Student: A phenylalanine sits one residue from the end of this target, a DUF4911 domain-containing protein from Thermodesulfobacterium. How does the 89-residue minibinder meet it?

Target: MRSGYFLVKVNPSQIAFFKFILEGYDHLSSLTILDPKSGLTKIYFYPKNLIFVNDLLEYLKEKLEIEILETSVSFN

Starting binder: MAERRPVVEIRQVRVGSRRRLILTVRADEAVEFLRGFKRLYGLRFLYAERDEDGRLAIVFALSPDREIAIAVPADDELEERLRAVAAEN

Backbone model:
């Protein structure tokens, strides 16, 4: 069960691209679009992938207009 | 049960020639978080120190030029516990 997530707001026009990039990494994460009009998304990941997903988001933050609103992770 | 949210903030800073990823964790979740983190990642513990904000930073080696720190707003009693957990083999 995935027990980590990032709540992320992304430019609505780039949601599909954002989702495509994240889900292009096999078994890394899963993105759910919560509100396509505002660009609100939730990215679920297994705790072992926390560092990699965070690094990817920080990289994409520099390339895209995204904002990380909330982070949660538990290791049991 | 209520959802647990041990990580409050993730930041990256420079410490000398190294980059440090900082995971700020709630005091009431810190011991279990640190144990789970160590078990899952298995990184080498370097040292613990108080940062400029008064948080206890428990620092691990991530790569030759990167560190990762678990930062906790810990009182003296919690600091003692966290230092002990950090030093466990």
């Amino acid at each position: 069960m995935r027990s980590g997530y990032f709540l992320v707001k992304v430019n609505p026009s780039q949601i599909a691209f954002f989702k495509f990039i994240l889900e292009g990494y096999d078994h890394l994460s899963s993105l759910t679009i919560l509100d396509p009009k505002s660009g609100l998304t939730k990215i679920y990941f297994y705790p072992k992938n926390l560092i990699f997903v965070n690094d990817l988001l920080e990289y994409l933050k520099e390339k895209l207009e995204i904002e990380i609103l909330e982070t949660s992770v538990s290791f049991n | 049960m209520a959802e647990r949210r041990p990580v409050v903030e993730i930041r990256q800073v420079r410490v000398g020639s190294r980059r440090r990823l900082i995971l700020t964790v709630r005091a009431d979740e810190a011991v279990e978080f640190l144990r789970g983190f160590k078990r899952l990642y298995g990184l080498r513990f370097l040292y613990a120190e108080r940062d400029e904000d008064g948080r206890l930073a428990i620092v691990f080696a991530l790569s030759p030029d990167r560190e990762i720190a678990i930062a906790v707003p810990a009182d003296d009693e919690l600091e003692e516990r966290l230092r002990a957990v950090a030093a466990e083999n």

Tutor: The binder's first helix surrounds that residue, Phe75, while its first strand runs beside the target's Glu70 to Val73. All structures and binding effects here are computational predictions, with no experiments behind them. Each step is compared with the reference, the best design so far.

Student: Take R4Y+I68F. The binder's Arg4 hydrogen-bonds through its backbone to the target's Ser72, and Ile68 rests against the target's Ile51.

Tutor: The pair is computed to be unfavorable, and no reliable binding mode emerges. Either new ring might be awkward to accommodate.

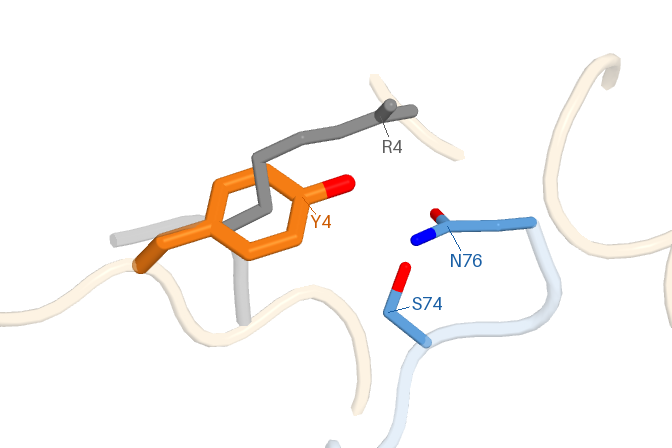
R4Y near the target's Ser74 and Asn76, with the old side chain gray, the new one orange and target residues blue. Only one of the repeated predictions is pictured each time, with dashes for its possible hydrogen bonds; a bond that most other predictions lack is treated as absent in the text.

Student: What about R5A+L21I? Arg5 forms a salt bridge with the target's Glu70, and Leu21 grazes the target's Ile51 and Asn54.

Tutor: The modelled interaction gets much weaker, with no dependable placement. Alanine cannot keep the bridge, though branching at position 21 may also cost something.

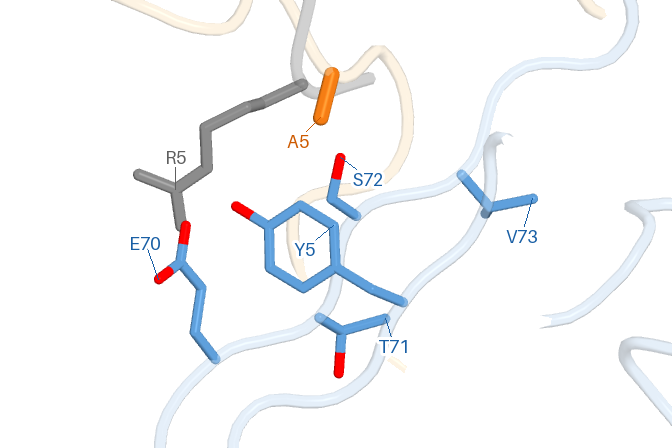
R5A beside the target's Tyr5 and Glu70 to Val73.

Student: In V7L+I10T, Val7 starts against the target's Val73, and Ile10 against the target's Phe6, Asn54 and Thr71.

Tutor: This is predicted to be very helpful and becomes the reference. Leu7 lies against the target's Glu70, and Thr10 hydrogen-bonds to the target's Asn54. Arg5 loses its salt bridge, but the binder's Pro6 gains backbone hydrogen bonds to the target's Ser72 and Val73. The strands seem to pair better, though this step cannot say which substitution is responsible.

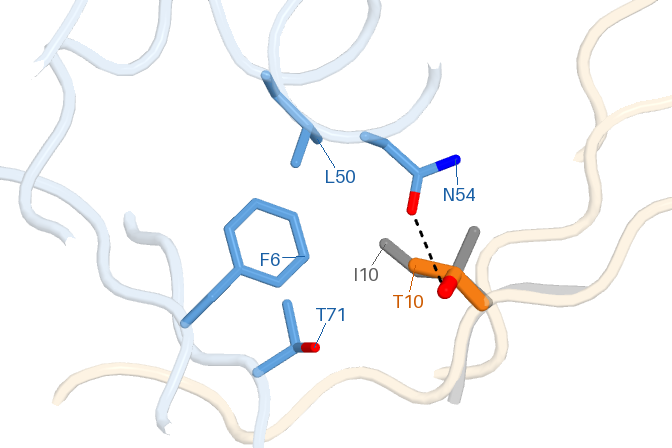
I10T with the target's Phe6, Leu50, Asn54 and Thr71.

Student: And E3D+Y41F? Glu3 has no lasting contact. Tyr41 hydrogen-bonds to the target's backbone at Pro47, Lys48, Leu50 and Ile51, and touches its Phe75.

Tutor: It is computed to be highly unfavorable, leaving the complex uncertain. Phenylalanine lacks the hydroxyl that reaches that backbone, making it the likelier culprit, although Asp3 is not cleared.

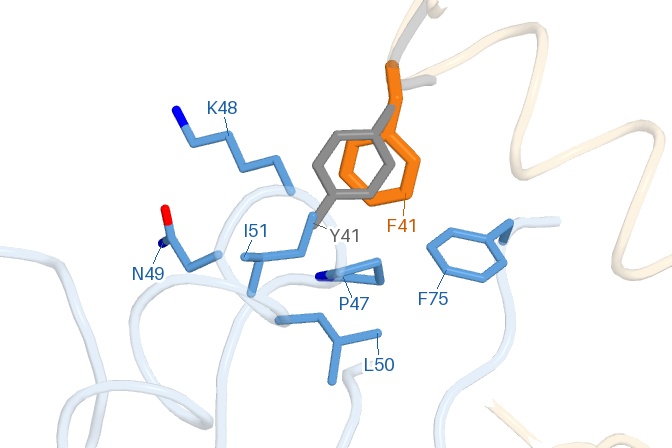
Y41F laid onto the earlier pose, by the target's Pro47 to Ile51 and Phe75.

Student: Consider R5E+I68Y. Arg5 now hydrogen-bonds to the target's Ser3 and Ser72, while Ile68 still meets the target's Ile51.

Tutor: The modelled interaction weakens sharply, and no convincing arrangement appears. Glutamate could be repelled by the target's Glu70, or another ring at 68 could be too bulky.

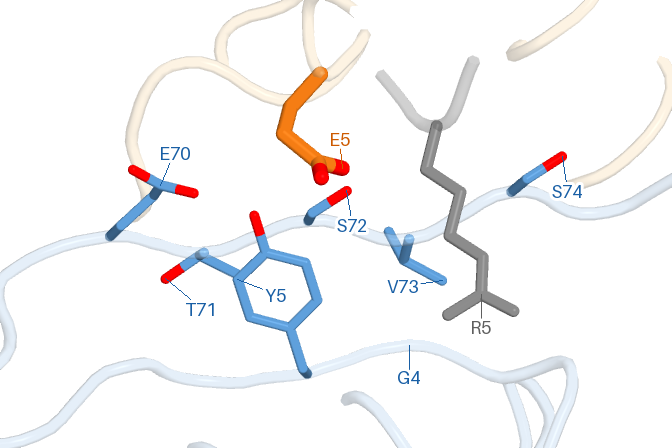
R5E laid onto the earlier pose, near the target's Tyr5 and Glu70 to Ser74.

Student: How does P6A+L21E fare? Pro6 has those backbone bonds and contacts the target's Val73 and Ser74. Leu21 leans on the target's Ile51.

Tutor: It is predicted to be very harmful, with no trustworthy pose. Alanine offers less packing surface, and glutamate puts charge beside a hydrophobic side chain. Both could contribute.

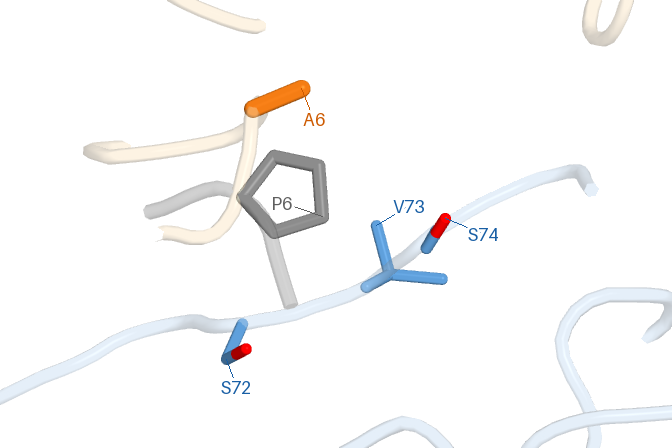
P6A with the target's Ser72, Val73 and Ser74.

Student: Then F33Y+L40S. Phe33 touches the target's Val73 and Phe75, and Leu40 the target's Pro47, Lys48 and Phe75.

Tutor: Together they are computed to be strongly unfavorable. Both still touch Phe75, and Tyr33 hydrogen-bonds to Val73's backbone, but Ser40 no longer reaches Pro47 or Lys48. The binder's Thr10 also loses its hydrogen bond. One new polar contact apparently cannot repay those losses.

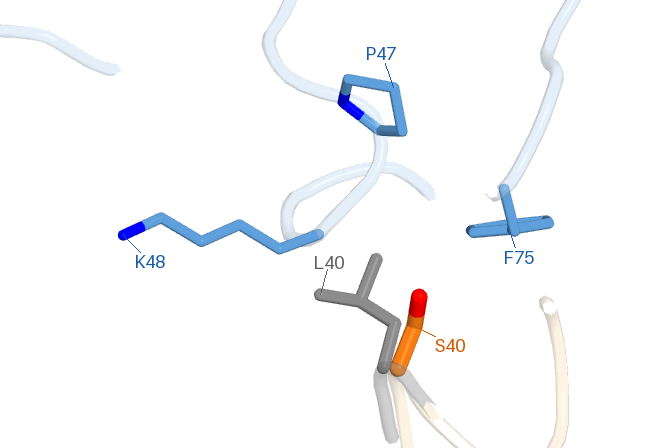
L40S with the target's Pro47, Lys48 and Phe75.

Student: What happens with F37L+Y41E? Phe37 sits against the target's Phe75, and Tyr41 holds the target's backbone around Lys48.

Tutor: The modelled interaction becomes far weaker, and the binder finds no clear position. Two rings leave Phe75's surroundings, and glutamate cannot donate hydrogen bonds as tyrosine does, which may explain it.

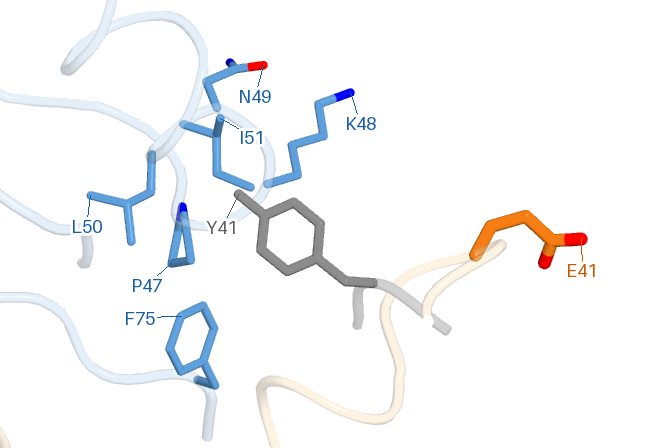
Y41E laid onto the earlier pose, by the target's Pro47 to Ile51 and Phe75.

Student: L7I+F37I alters Leu7, on the target's Glu70, and Phe37, on the target's Phe75.

Tutor: The prediction is very harmful, without a credible complex. Both positions stay hydrophobic, so shape may matter: isoleucine branches closer to the backbone than leucine and lacks phenylalanine's flat face.

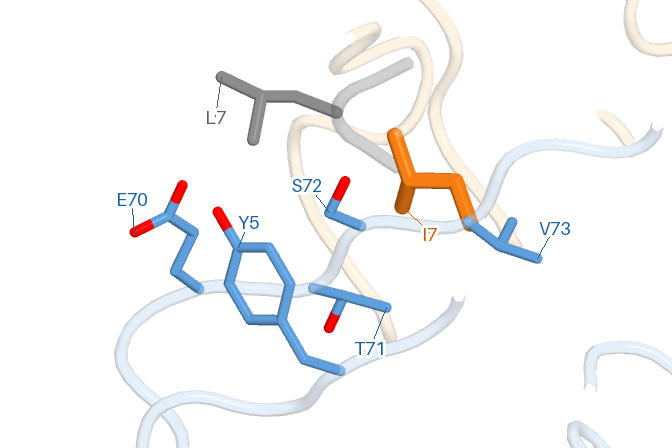
L7I beside the target's Tyr5 and Glu70 to Val73.

Student: And L7E+V8Q? Leu7 contacts the target's Glu70, and Val8 shares a backbone hydrogen bond with the target's Thr71.

Tutor: This is computed to be markedly unfavorable, and the pose is unresolved. Glu7 would face another acid, and glutamine favors strand geometry less than valine, so either might loosen the pairing.

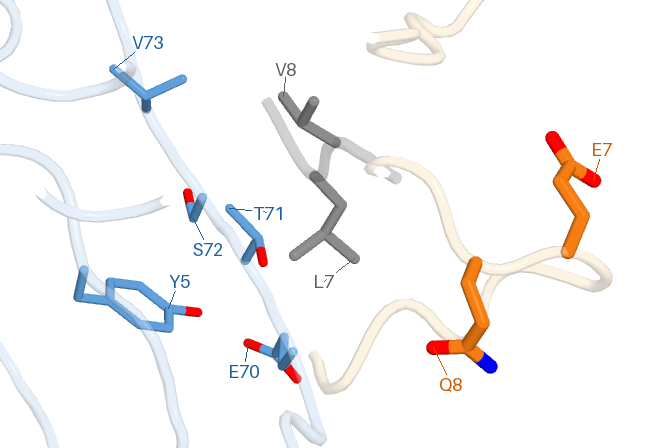
V8Q and L7E laid onto the earlier pose, by the target's Tyr5 and Glu70 to Val73.

Student: What about T10I alone? Thr10 hydrogen-bonds to the target's Asn54.

Tutor: The modelled interaction gets stronger, making this the reference. Ile10 again contacts the target's Phe6, Asn54 and Thr71, so nonpolar packing seems worth more than the hydrogen bond. Only V7L now differs from the start, which credits the earlier gain to Leu7.

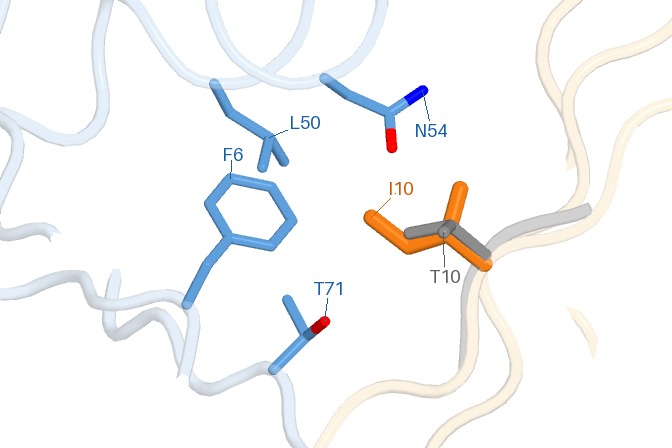
T10I with the target's Phe6, Leu50, Asn54 and Thr71.

Student: Take V8N+R39Y. Val8 pairs with the target's Thr71, and Arg39 hydrogen-bonds to the backbone of the target's Phe75.

Tutor: They are predicted to be severely harmful, with no settled binding mode. Asparagine is a poor strand former, and tyrosine may not reproduce arginine's bond, but their effects cannot be separated.

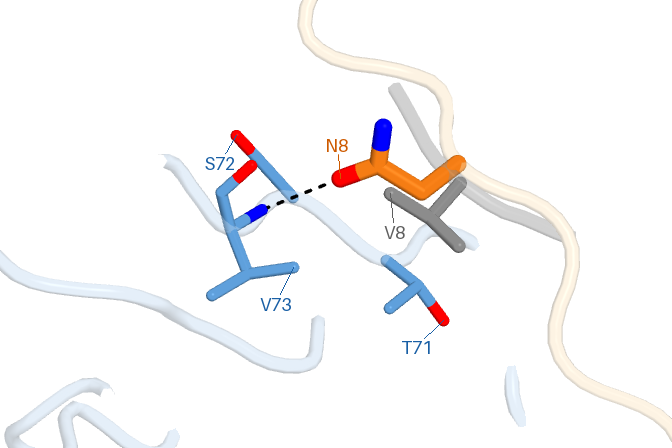
V8N with the target's Thr71, Ser72 and Val73.

Student: How about P6F+I68V? Pro6 bonds to the target's Ser72 and Val73 and touches its Ser74. Ile68 meets the target's Ile51.

Tutor: The pair is computed to be favorable and is the new reference. The binder's Phe6 keeps both backbone bonds and contacts the target's Val73 and Phe75, while Val68 only brushes Ile51. Glu3 gains a hydrogen bond to the target's Ser74, though Ile10 loses some packing. Ring contact with Phe75 plausibly helps, but Val68 may share the credit.

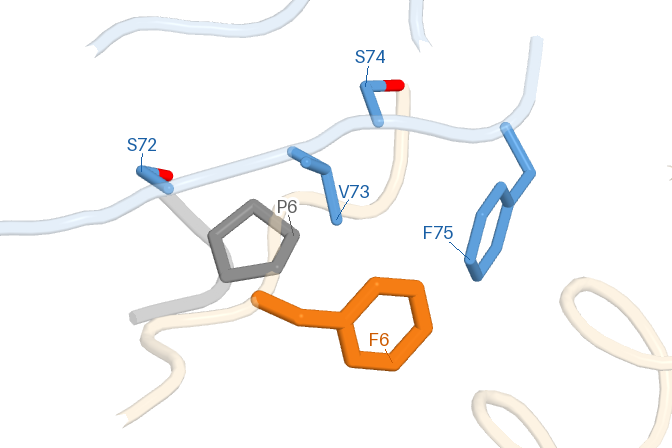
P6F with the target's Ser72 to Phe75.

Student: And V8Q+G36Q? Val8 still pairs with the target's Thr71, and Gly36 just skims the target's Phe75.

Tutor: The modelled interaction gets much weaker, and placement is unreliable. A side chain at 36 could crowd Phe75. Every polar replacement of Val8 so far has also fared badly, though always alongside another substitution.

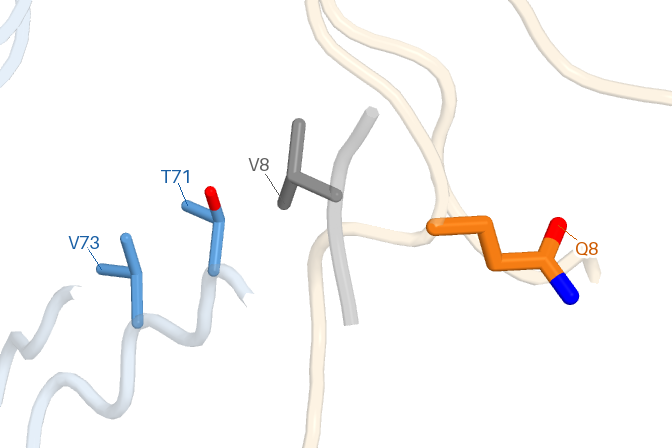
V8Q with the target's Thr71 and Val73.

Student: What does F6Q do? The binder's Phe6 has its two backbone bonds and lies against the target's Val73 and Phe75.

Tutor: It is predicted to be very harmful. Gln6 hydrogen-bonds to the target's Ser74 and Phe75 backbone, and Arg5 regains its salt bridge. However, position 6 loses its original bonds and hydrophobic contacts, and Glu3 and Arg4 release the target's Ser74. This single substitution suggests that a nonpolar side chain there helps hold the strands in register.

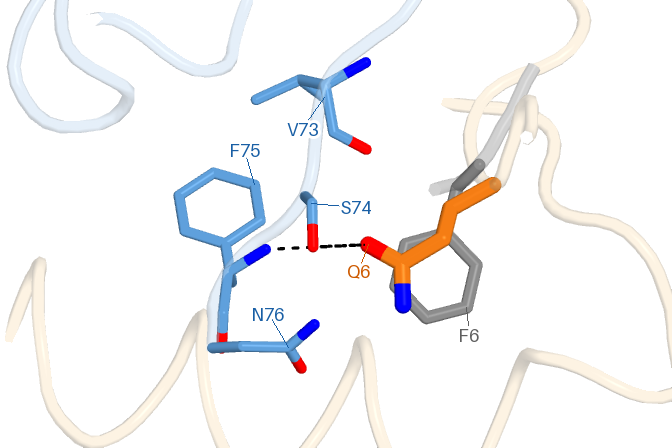
F6Q with the target's Val73 to Asn76.

Student: And L23I, where Leu23 only grazes the target's Leu50?

Tutor: It is predicted to be harmless, with about the same result, so the reference stays. Ile23 makes equally light contact, probably too little for its branching to matter.

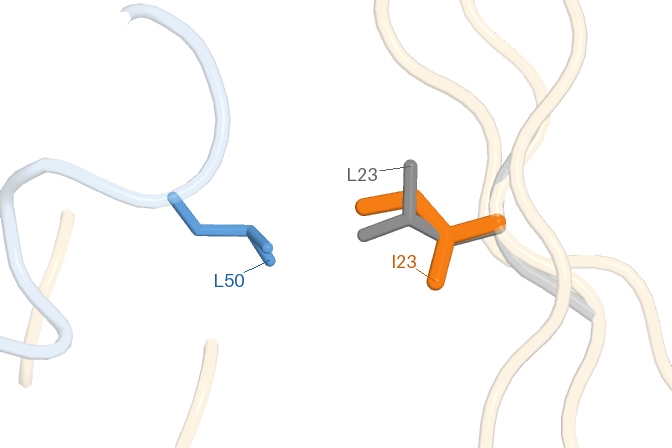
L23I beside the target's Leu50.

Student: Which design is best overall?

Tutor: The one carrying P6F+V7L+I68V. Its modelled interaction is much stronger than the starting binder's, and its interface is confidently predicted.

Final binder: MAERRFLVEIRQVRVGSRRRLILTVRADEAVEFLRGFKRLYGLRFLYAERDEDGRLAIVFALSPDREVAIAVPADDELEERLRAVAAEN

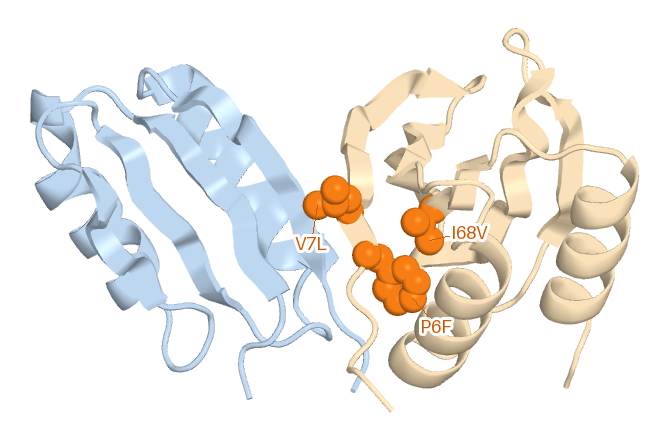
The final complex, with the target pale blue, the binder pale orange and side chains that differ from the start as orange spheres.

Student: So what does this target want?

Tutor: The predictions favor a binder strand paired with the target's Thr71 to Val73, with phenylalanine at 6, leucine at 7, valine at 8 and isoleucine at 10. They favor hydrophobic cover for the target's Phe75 from binder positions 6, 33, 37 and 40, and Tyr41's hydroxyl on the backbone around the target's Lys48. The binder's Leu21 and Leu62 cover the target's Ile51, and Arg66 keeps a salt bridge to the target's Asp55.

They disfavor trading packing for polar contacts at 6 or 10. More tentatively, since the evidence comes from paired substitutions, they argue against acids near the target's Glu70, polar residues at 8, rings at 68, and shrinking the side chains around Phe75.